Designing a minibinder against a SoxZ domain protein

A phenylalanine, with its flat, nonpolar ring, stands out among the strand residues of the site considered here. The target is a sulphur oxidation protein SoxZ domain-containing protein from Hyphomicrobiales, and the binder is a 65-residue miniprotein.

Target sequence: MTAALTGRPRLRLPATAQAGEVVEIRTLVDHPMETGLRKGDDGQPVPRDMLARLIVRANGAVVFAAEFRNATSANPYLVFFLTIERTTELAFTWLHEDGRSLTAAACIVVA

Starting binder sequence: MMVKVKLKGSTKKAEREVDENEKDDYVIILIPGTENLEPIVTKDDGTPIKAERNKDGSLKIFLDQ

In silico complex, binder last:
């Protein structure tokens, strides 16, 4: 059995927006992002454990993506901005290098 | 270190945190619909960072400047 992917997505975004409003969307995922290059307290390398990319969809269409590499800190933090024209269902997918994923969802309602 | 990406002539932008102590030479961000726009990529303090467009429209942002 594949071990469960560790990590906890955290999102900051408004619950509502006016049509035409540009909103800030902050994403953070609690994840160690171990490169395999760091040595632990016992002097042994900590095994590699890296998310590979983030893909964000709004109402089914990709609106933001990022590829992670060794320079991505623990607890990756990314911000993007969207113009909101209508009620928008957001889906966030963090893909691990081994093919597993973490997901989160949010909705921004146009008043 | 925060890397800030702005697109000239658009309200679309993004930011991401990178670890200056890791020896990567680049990171990649995709903001669809901005492929023909000039990217302006900086650190928090405004220092320019080199970036190039990949064929798929994503931005390759060089960290070893």
């Amino acid at each position: 059995m594949t071990a469960a992917l560790t990590g906890r997505p955290r999102l900051r975004l408004p619950a509502t927006a006016q049509a035409g409003e540009v909103v800030e969307i902050r994403t953070l995922v609690d994840h160690p992002m171990e490169t395999g290059l760091r040595k632990g307290d016992d002097g042994q390398p900590v095994p590699r454990d890296m998310l590979a990319r983030l893909i964000v969809r709004a109402n089914g269409a990709v609106v933001f993506a990022a590829e992670f590499r060794n320079a991505t800190s623990a607890n990756p933090y990314l911000v993007f901005f969207l113009t909101i024209e209508r009620t928008t269902e957001l889906a966030f997918t963090w893909l691990h290098e081994d093919g597993r994923s973490l997901t989160a969802a949010a909705c921004i309602v146009v008043a | 270190m925060m890397v800030k990406v702005k697109l000239k002539g658009s309200t679309k932008k993004a930011e991401r945190e990178v670890d200056e102590n890791e020896k990567d030479d680049y990171v990649i961000i995709l903001i669809p619909g901005t492929e023909n726009l000039e990217p302006i990529v900086t650190k928090d303090d405004g220092t320019p960072i080199k970036a190039e467009r990949n064929k798929d429209g994503s931005l390759k942002i060089f960290l070893d400047q």

That phenylalanine is the target's F64, which the starting binder meets with A14, I29 and I31. On either side, binder strands make backbone hydrogen bonds with the target, one along its Y77 to F81 stretch and another along A65 to R69. All structures here are computed, and the effect of each change is inferred from those predictions, not measured. Each step is compared with the template, meaning the best design so far.

Q: What happens when the starting binder takes V to N at position 18 and D to E at position 24?

A: The pair is predicted to be very harmful, and the template stays. The binder's V18, on a strand, only grazes target A71 and S73, while its loop residue D24 has no lasting contact. The variant cannot be placed on the target with confidence, so its contacts offer no explanation.

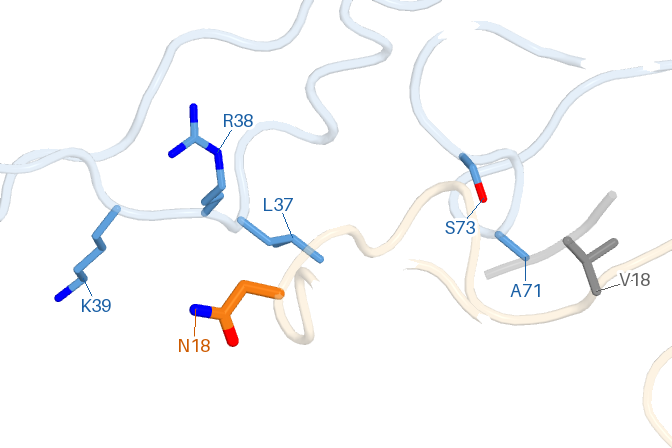
V to N at binder position 18, overlaid on the template's pose, with the old side chain gray, the new one orange, and target residues including A71 and S73 blue. In every panel, a dashed line is a polar contact in that particular model; some don't hold up in repeat predictions, and the text doesn't count them.

Q: How does K to Q at position 13 fare?

A: It is predicted to be neutral and is not adopted. Either residue in this binder loop lies against target F81 and forms a backbone hydrogen bond with it, which suggests that the positive charge is dispensable. Binder E17 stops resting on target Y77, at no evident cost.

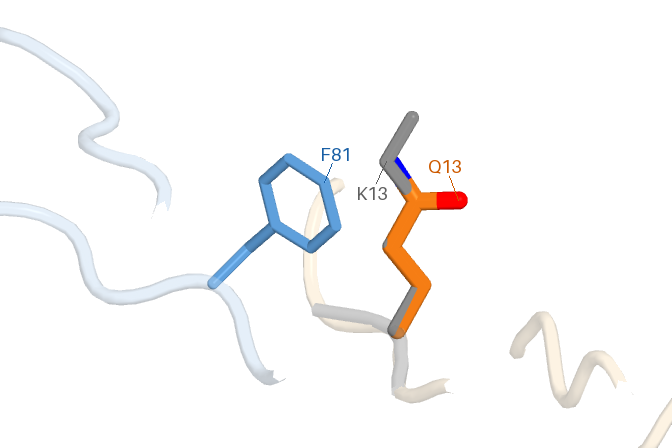
K to Q at binder position 13, beside target F81.

Q: What about D to I at position 24 with I to V at position 31?

A: This step is expected to hurt badly and is discarded. In the template, loop residue I31 leans on target F64 and D24 has no regular partner; the variant has no reliable placement. The shorter valine might cover the ring less well, but the loss of the aspartate could also be responsible.

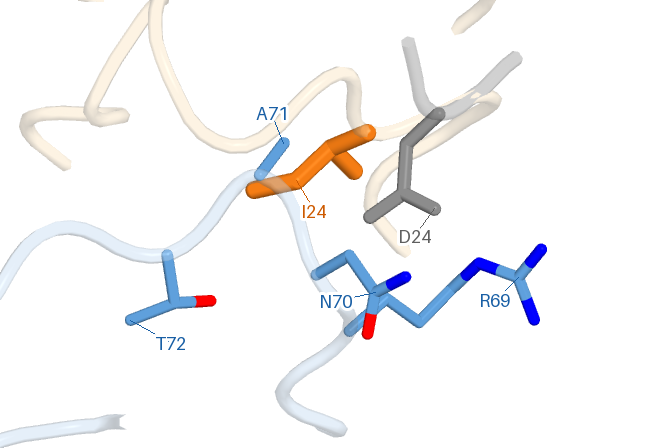
D to I at binder position 24, overlaid on the template's pose near target R69, N70, A71 and T72.

Q: Suppose the changes are I to F at position 29 and P to W at position 32. What follows?

A: Together they are predicted to be deleterious, so neither is kept. The binder's I29 sits against target F64, and its P32 against V62 and V63. With large aromatic side chains in their place the binding arrangement becomes uncertain, leaving crowding as only a guess.

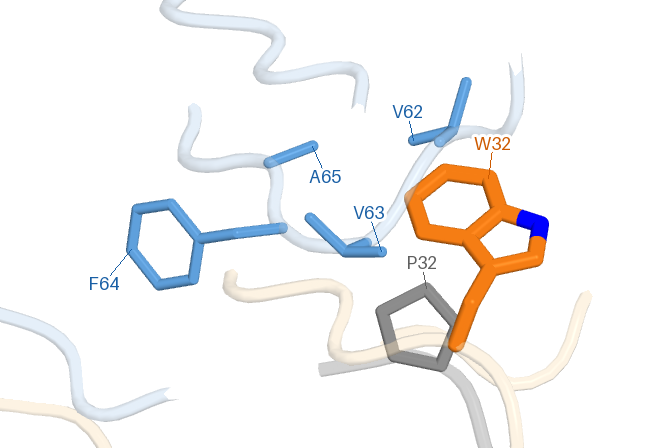
P to W at binder position 32, with target V62, V63, F64 and A65.

Q: What is the effect of I to R at position 28 and I to K at position 29?

A: They are predicted to be strongly harmful, and the template is unchanged. On the binder strand, I28 meets target E67 through packing and a backbone hydrogen bond, while I29 touches F64. Arginine might seem a natural partner for glutamate, but no dependable complex emerges. One plausible cost is putting a charged lysine beside a nonpolar ring.

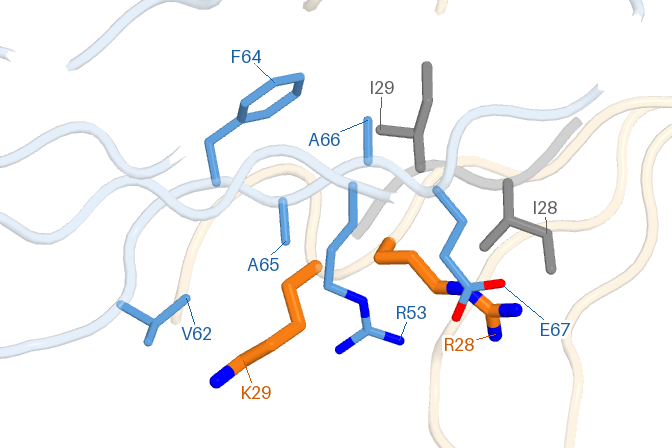
I to R at binder position 28 and I to K at 29, overlaid on the template's pose near target F64, A65, A66 and E67.

Q: How does the design respond to E to M at position 22 and L to F at position 30?

A: The pair is expected to help, and both changes enter the template. Binder M22 lies against the target loop at N70 and A71, as the glutamate does, but carries no charge. Binder F30 keeps leucine's packing and backbone bond with target A65 and also reaches V62. Better nonpolar coverage may explain the gain, though neither change is tested alone.

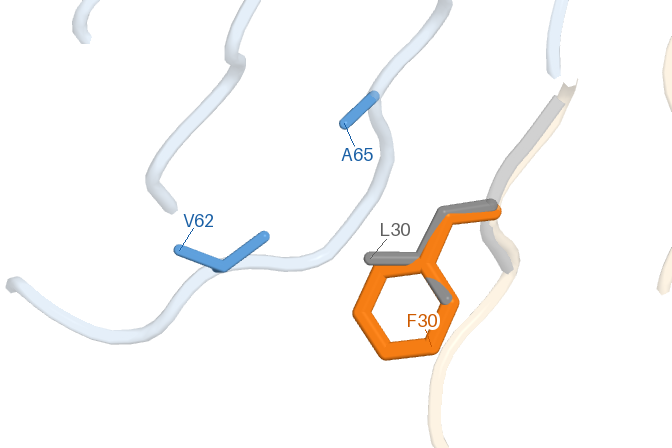
L to F at binder position 30, with target V62 and A65.

Q: What does I to F at position 29 do by itself?

A: It is predicted to be harmful, so isoleucine stays. Where the binder's I29 nestles against target F64, phenylalanine merely brushes F64, A65 and A66. Being hydrophobic is apparently not enough here, and the compact, branched isoleucine, which also suits a strand, probably fits better.

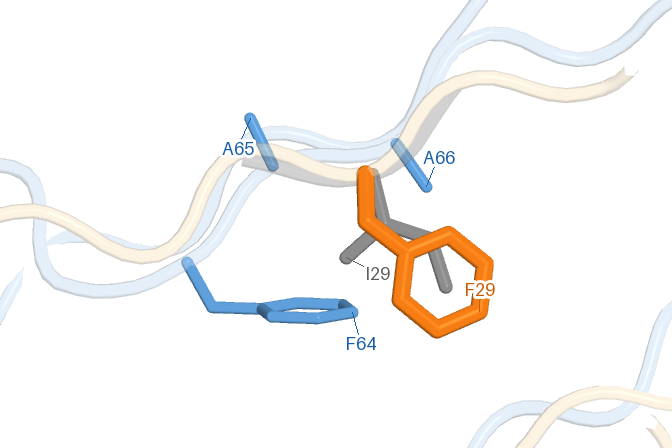
I to F at binder position 29, with target F64, A65 and A66.

Q: And R to Q at position 16?

A: This change is predicted to be beneficial and is carried forward. The arginine on this binder strand rests on target L78 and hydrogen bonds to T72 and the backbone of E67. Glutamine keeps the L78 and T72 contacts and gives up the bond to E67. A smaller, uncharged side chain may be cheaper to shield from water, which could outweigh the lost bond.

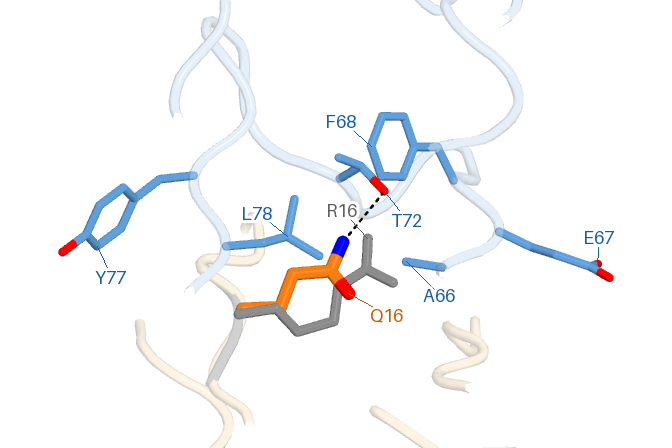
R to Q at binder position 16, with target residues including E67, T72 and L78.

Q: On this template, what comes of K to Q at position 13?

A: It is predicted to be harmless but no improvement, and lysine remains. Packing and backbone bonding with target F81 persist as before. Because that hydrogen bond belongs to the main chain, it does not require lysine's side chain.

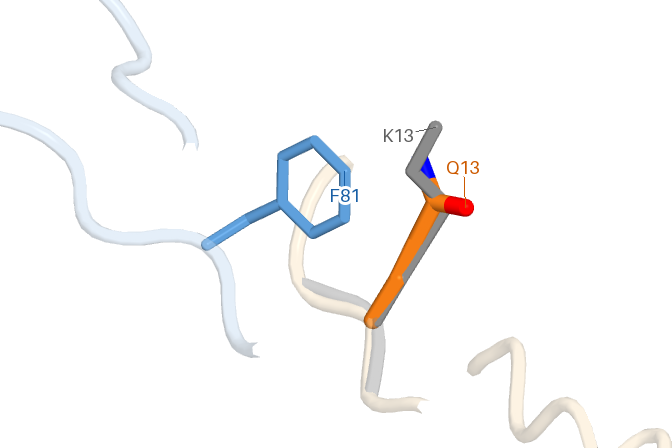
K to Q at binder position 13, next to target F81.

Q: How do A to M at position 14 and L to M at position 63 fare?

A: They are expected to hurt and are dropped. Binder M14 adds target F80 to alanine's contact with F64, and M63 settles onto target A71, which leucine only skims. Elsewhere, however, the binder's Q16 loses its bond to target T72, I29 its packing with F64, and F30 its packing with A65. Extra bulk at position 14 may push its neighbours out of place.

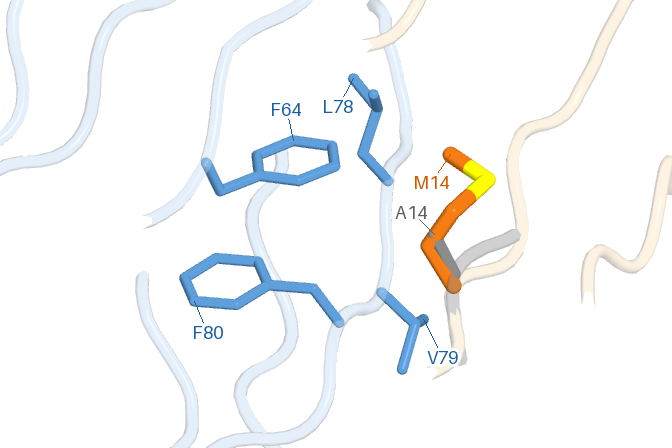
A to M at binder position 14, with target F64, L78, V79 and F80.

Q: What results from A to V at position 51 and L to I at position 63?

A: The combination is predicted to be helpful and becomes the template. In a binder loop, I63 sits against target A71 more fully than leucine does. Position 51 has no consistent target contact before or after, though valine may stabilize its strand. Methionine at 63 also reaches A71 in the previous step, so that contact is no guarantee of a gain.

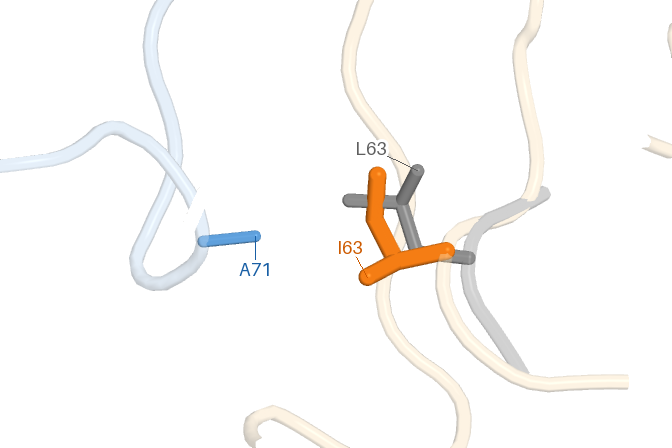
L to I at binder position 63, beside target A71.

Q: Consider K to H at position 13 with Q to N at position 16. What is expected?

A: This step is expected to hurt a great deal and is set aside. Binder H13 preserves the contacts with target F81, and N16, like glutamine, lies on L78. Yet the backbone hydrogen bonds from binder V18 and D19 to target S73 disappear. The shorter asparagine might shift the strand, but the histidine cannot be ruled out.

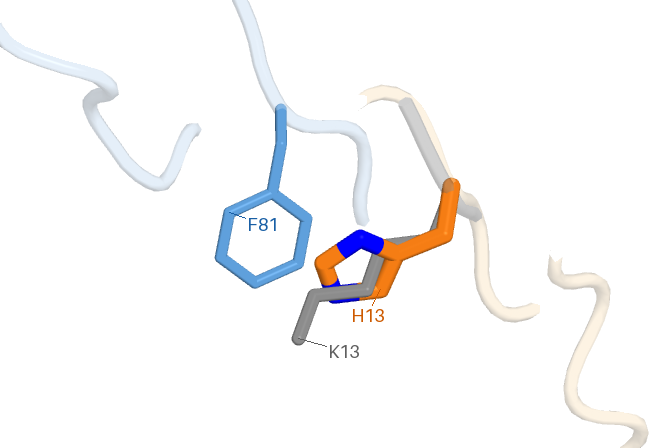
K to H at binder position 13, beside target F81.

Q: What about K to L at position 13 with I to T at position 28?

A: The pair is predicted to be highly deleterious, and the template stands. Binder L13 retains the packing and backbone bond with target F81, as T28 does with E67, so the contacts do not explain the drop.

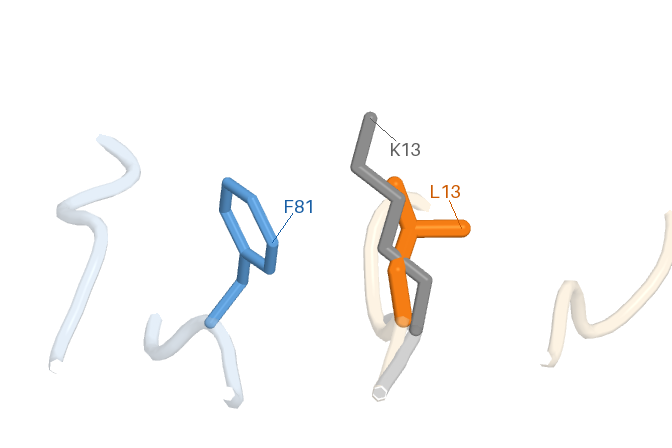
K to L at binder position 13, with target F81.

Q: What happens with V to N at position 18 and F to W at position 30?

A: These changes are predicted to be very harmful and are not retained. The binder's V18 makes a backbone hydrogen bond to target S73, whereas N18 bonds to the backbone of A71 instead. Binder W30 keeps the A65 contacts and touches target V62. Asparagine at 18 also features in the first step's large loss, which makes it a suspect, though it is never isolated.

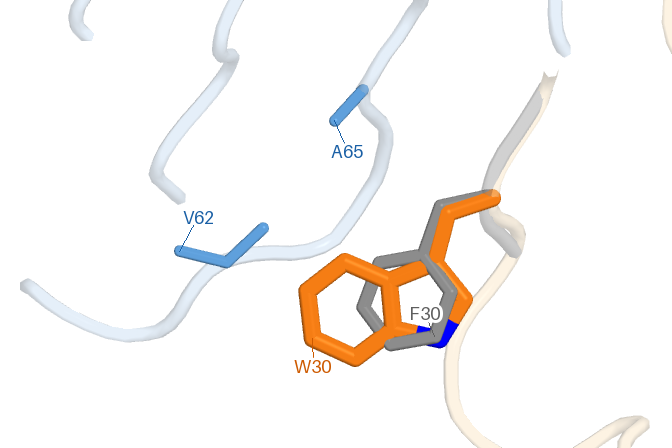
F to W at binder position 30, with target V62 and A65.

Q: How does the design take L to F at position 7 and D to P at position 64?

A: The step is predicted to be beneficial, and both changes join the template. Neither position engages the target steadily, before or after, but binder V27 now rests on target A71. The effect is presumably indirect: phenylalanine might fill out the binder's fold, or proline might stiffen its terminal loop.

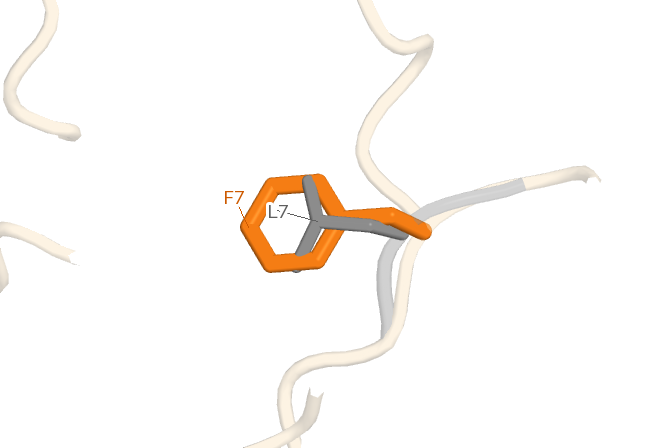
L to F at binder position 7, with no target residue near enough to be drawn.

Q: What is the effect of I to R at position 29 and I to M at position 63?

A: They are expected to hurt severely, so both isoleucines stay. Binder M63 still meets target A71, but R29 trades isoleucine's close fit on F64 for glancing contact with F64, A65, A66 and L78. Binder E15 and E17 lose their packing with target V79 and Y77, and binder Y26 loses a hydrogen bond to R69. A long, charged side chain probably suits this nonpolar patch poorly, although the methionine may contribute.

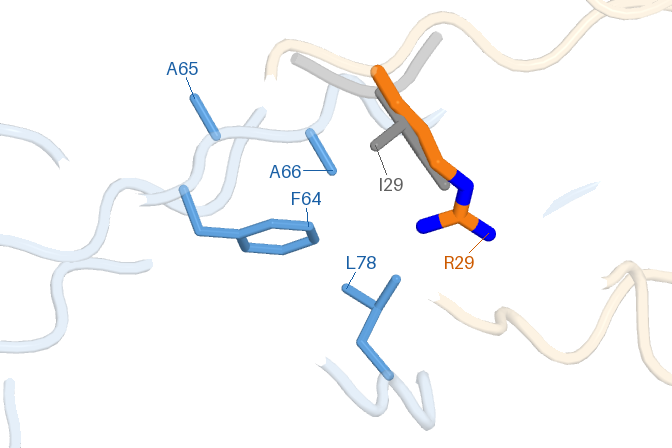
I to R at binder position 29, with target F64, A65, A66 and L78.

The best design overall carries F7, Q16, M22, F30, V51, I63 and P64. It is predicted to be far better than the start, and its interface is modelled with confidence.

Final binder sequence: MMVKVKFKGSTKKAEQEVDENMKDDYVIIFIPGTENLEPIVTKDDGTPIKVERNKDGSLKIFIPQ

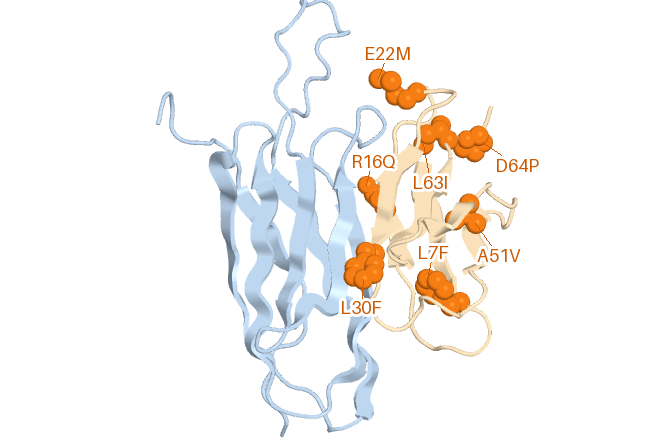
The whole final complex, with the target pale blue, the binder pale orange, and side chains that differ from the start as orange spheres.

The predictions favor a binder that pairs its backbone with the target along both stretches of the site. Binder positions 13, 15 and 17 bond to target F81, V79 and Y77, and positions 28 and 30 to E67 and A65. Binder V18 and D19 hold the target loop around A71 and S73, while D25 forms a salt bridge with target R69 and Y26 hydrogen bonds to it.

Among side chains, the clearest preferences are isoleucine over phenylalanine at position 29, against target F64, and glutamine over arginine at 16, against L78. Position 13 accepts lysine or glutamine. Paired changes suggest, less firmly, phenylalanine at 30 beside target A65, nonpolar M22 and I63 around target A71, and support from F7, V51 and P64 away from the interface. They also favor keeping the small A14, along with V18, D24, I28, I31 and P32. The predictions argue against an aromatic ring at 29 and, with less certainty, against positive charge at 28 or 29, extra bulk at 14, and asparagine at 16 or 18.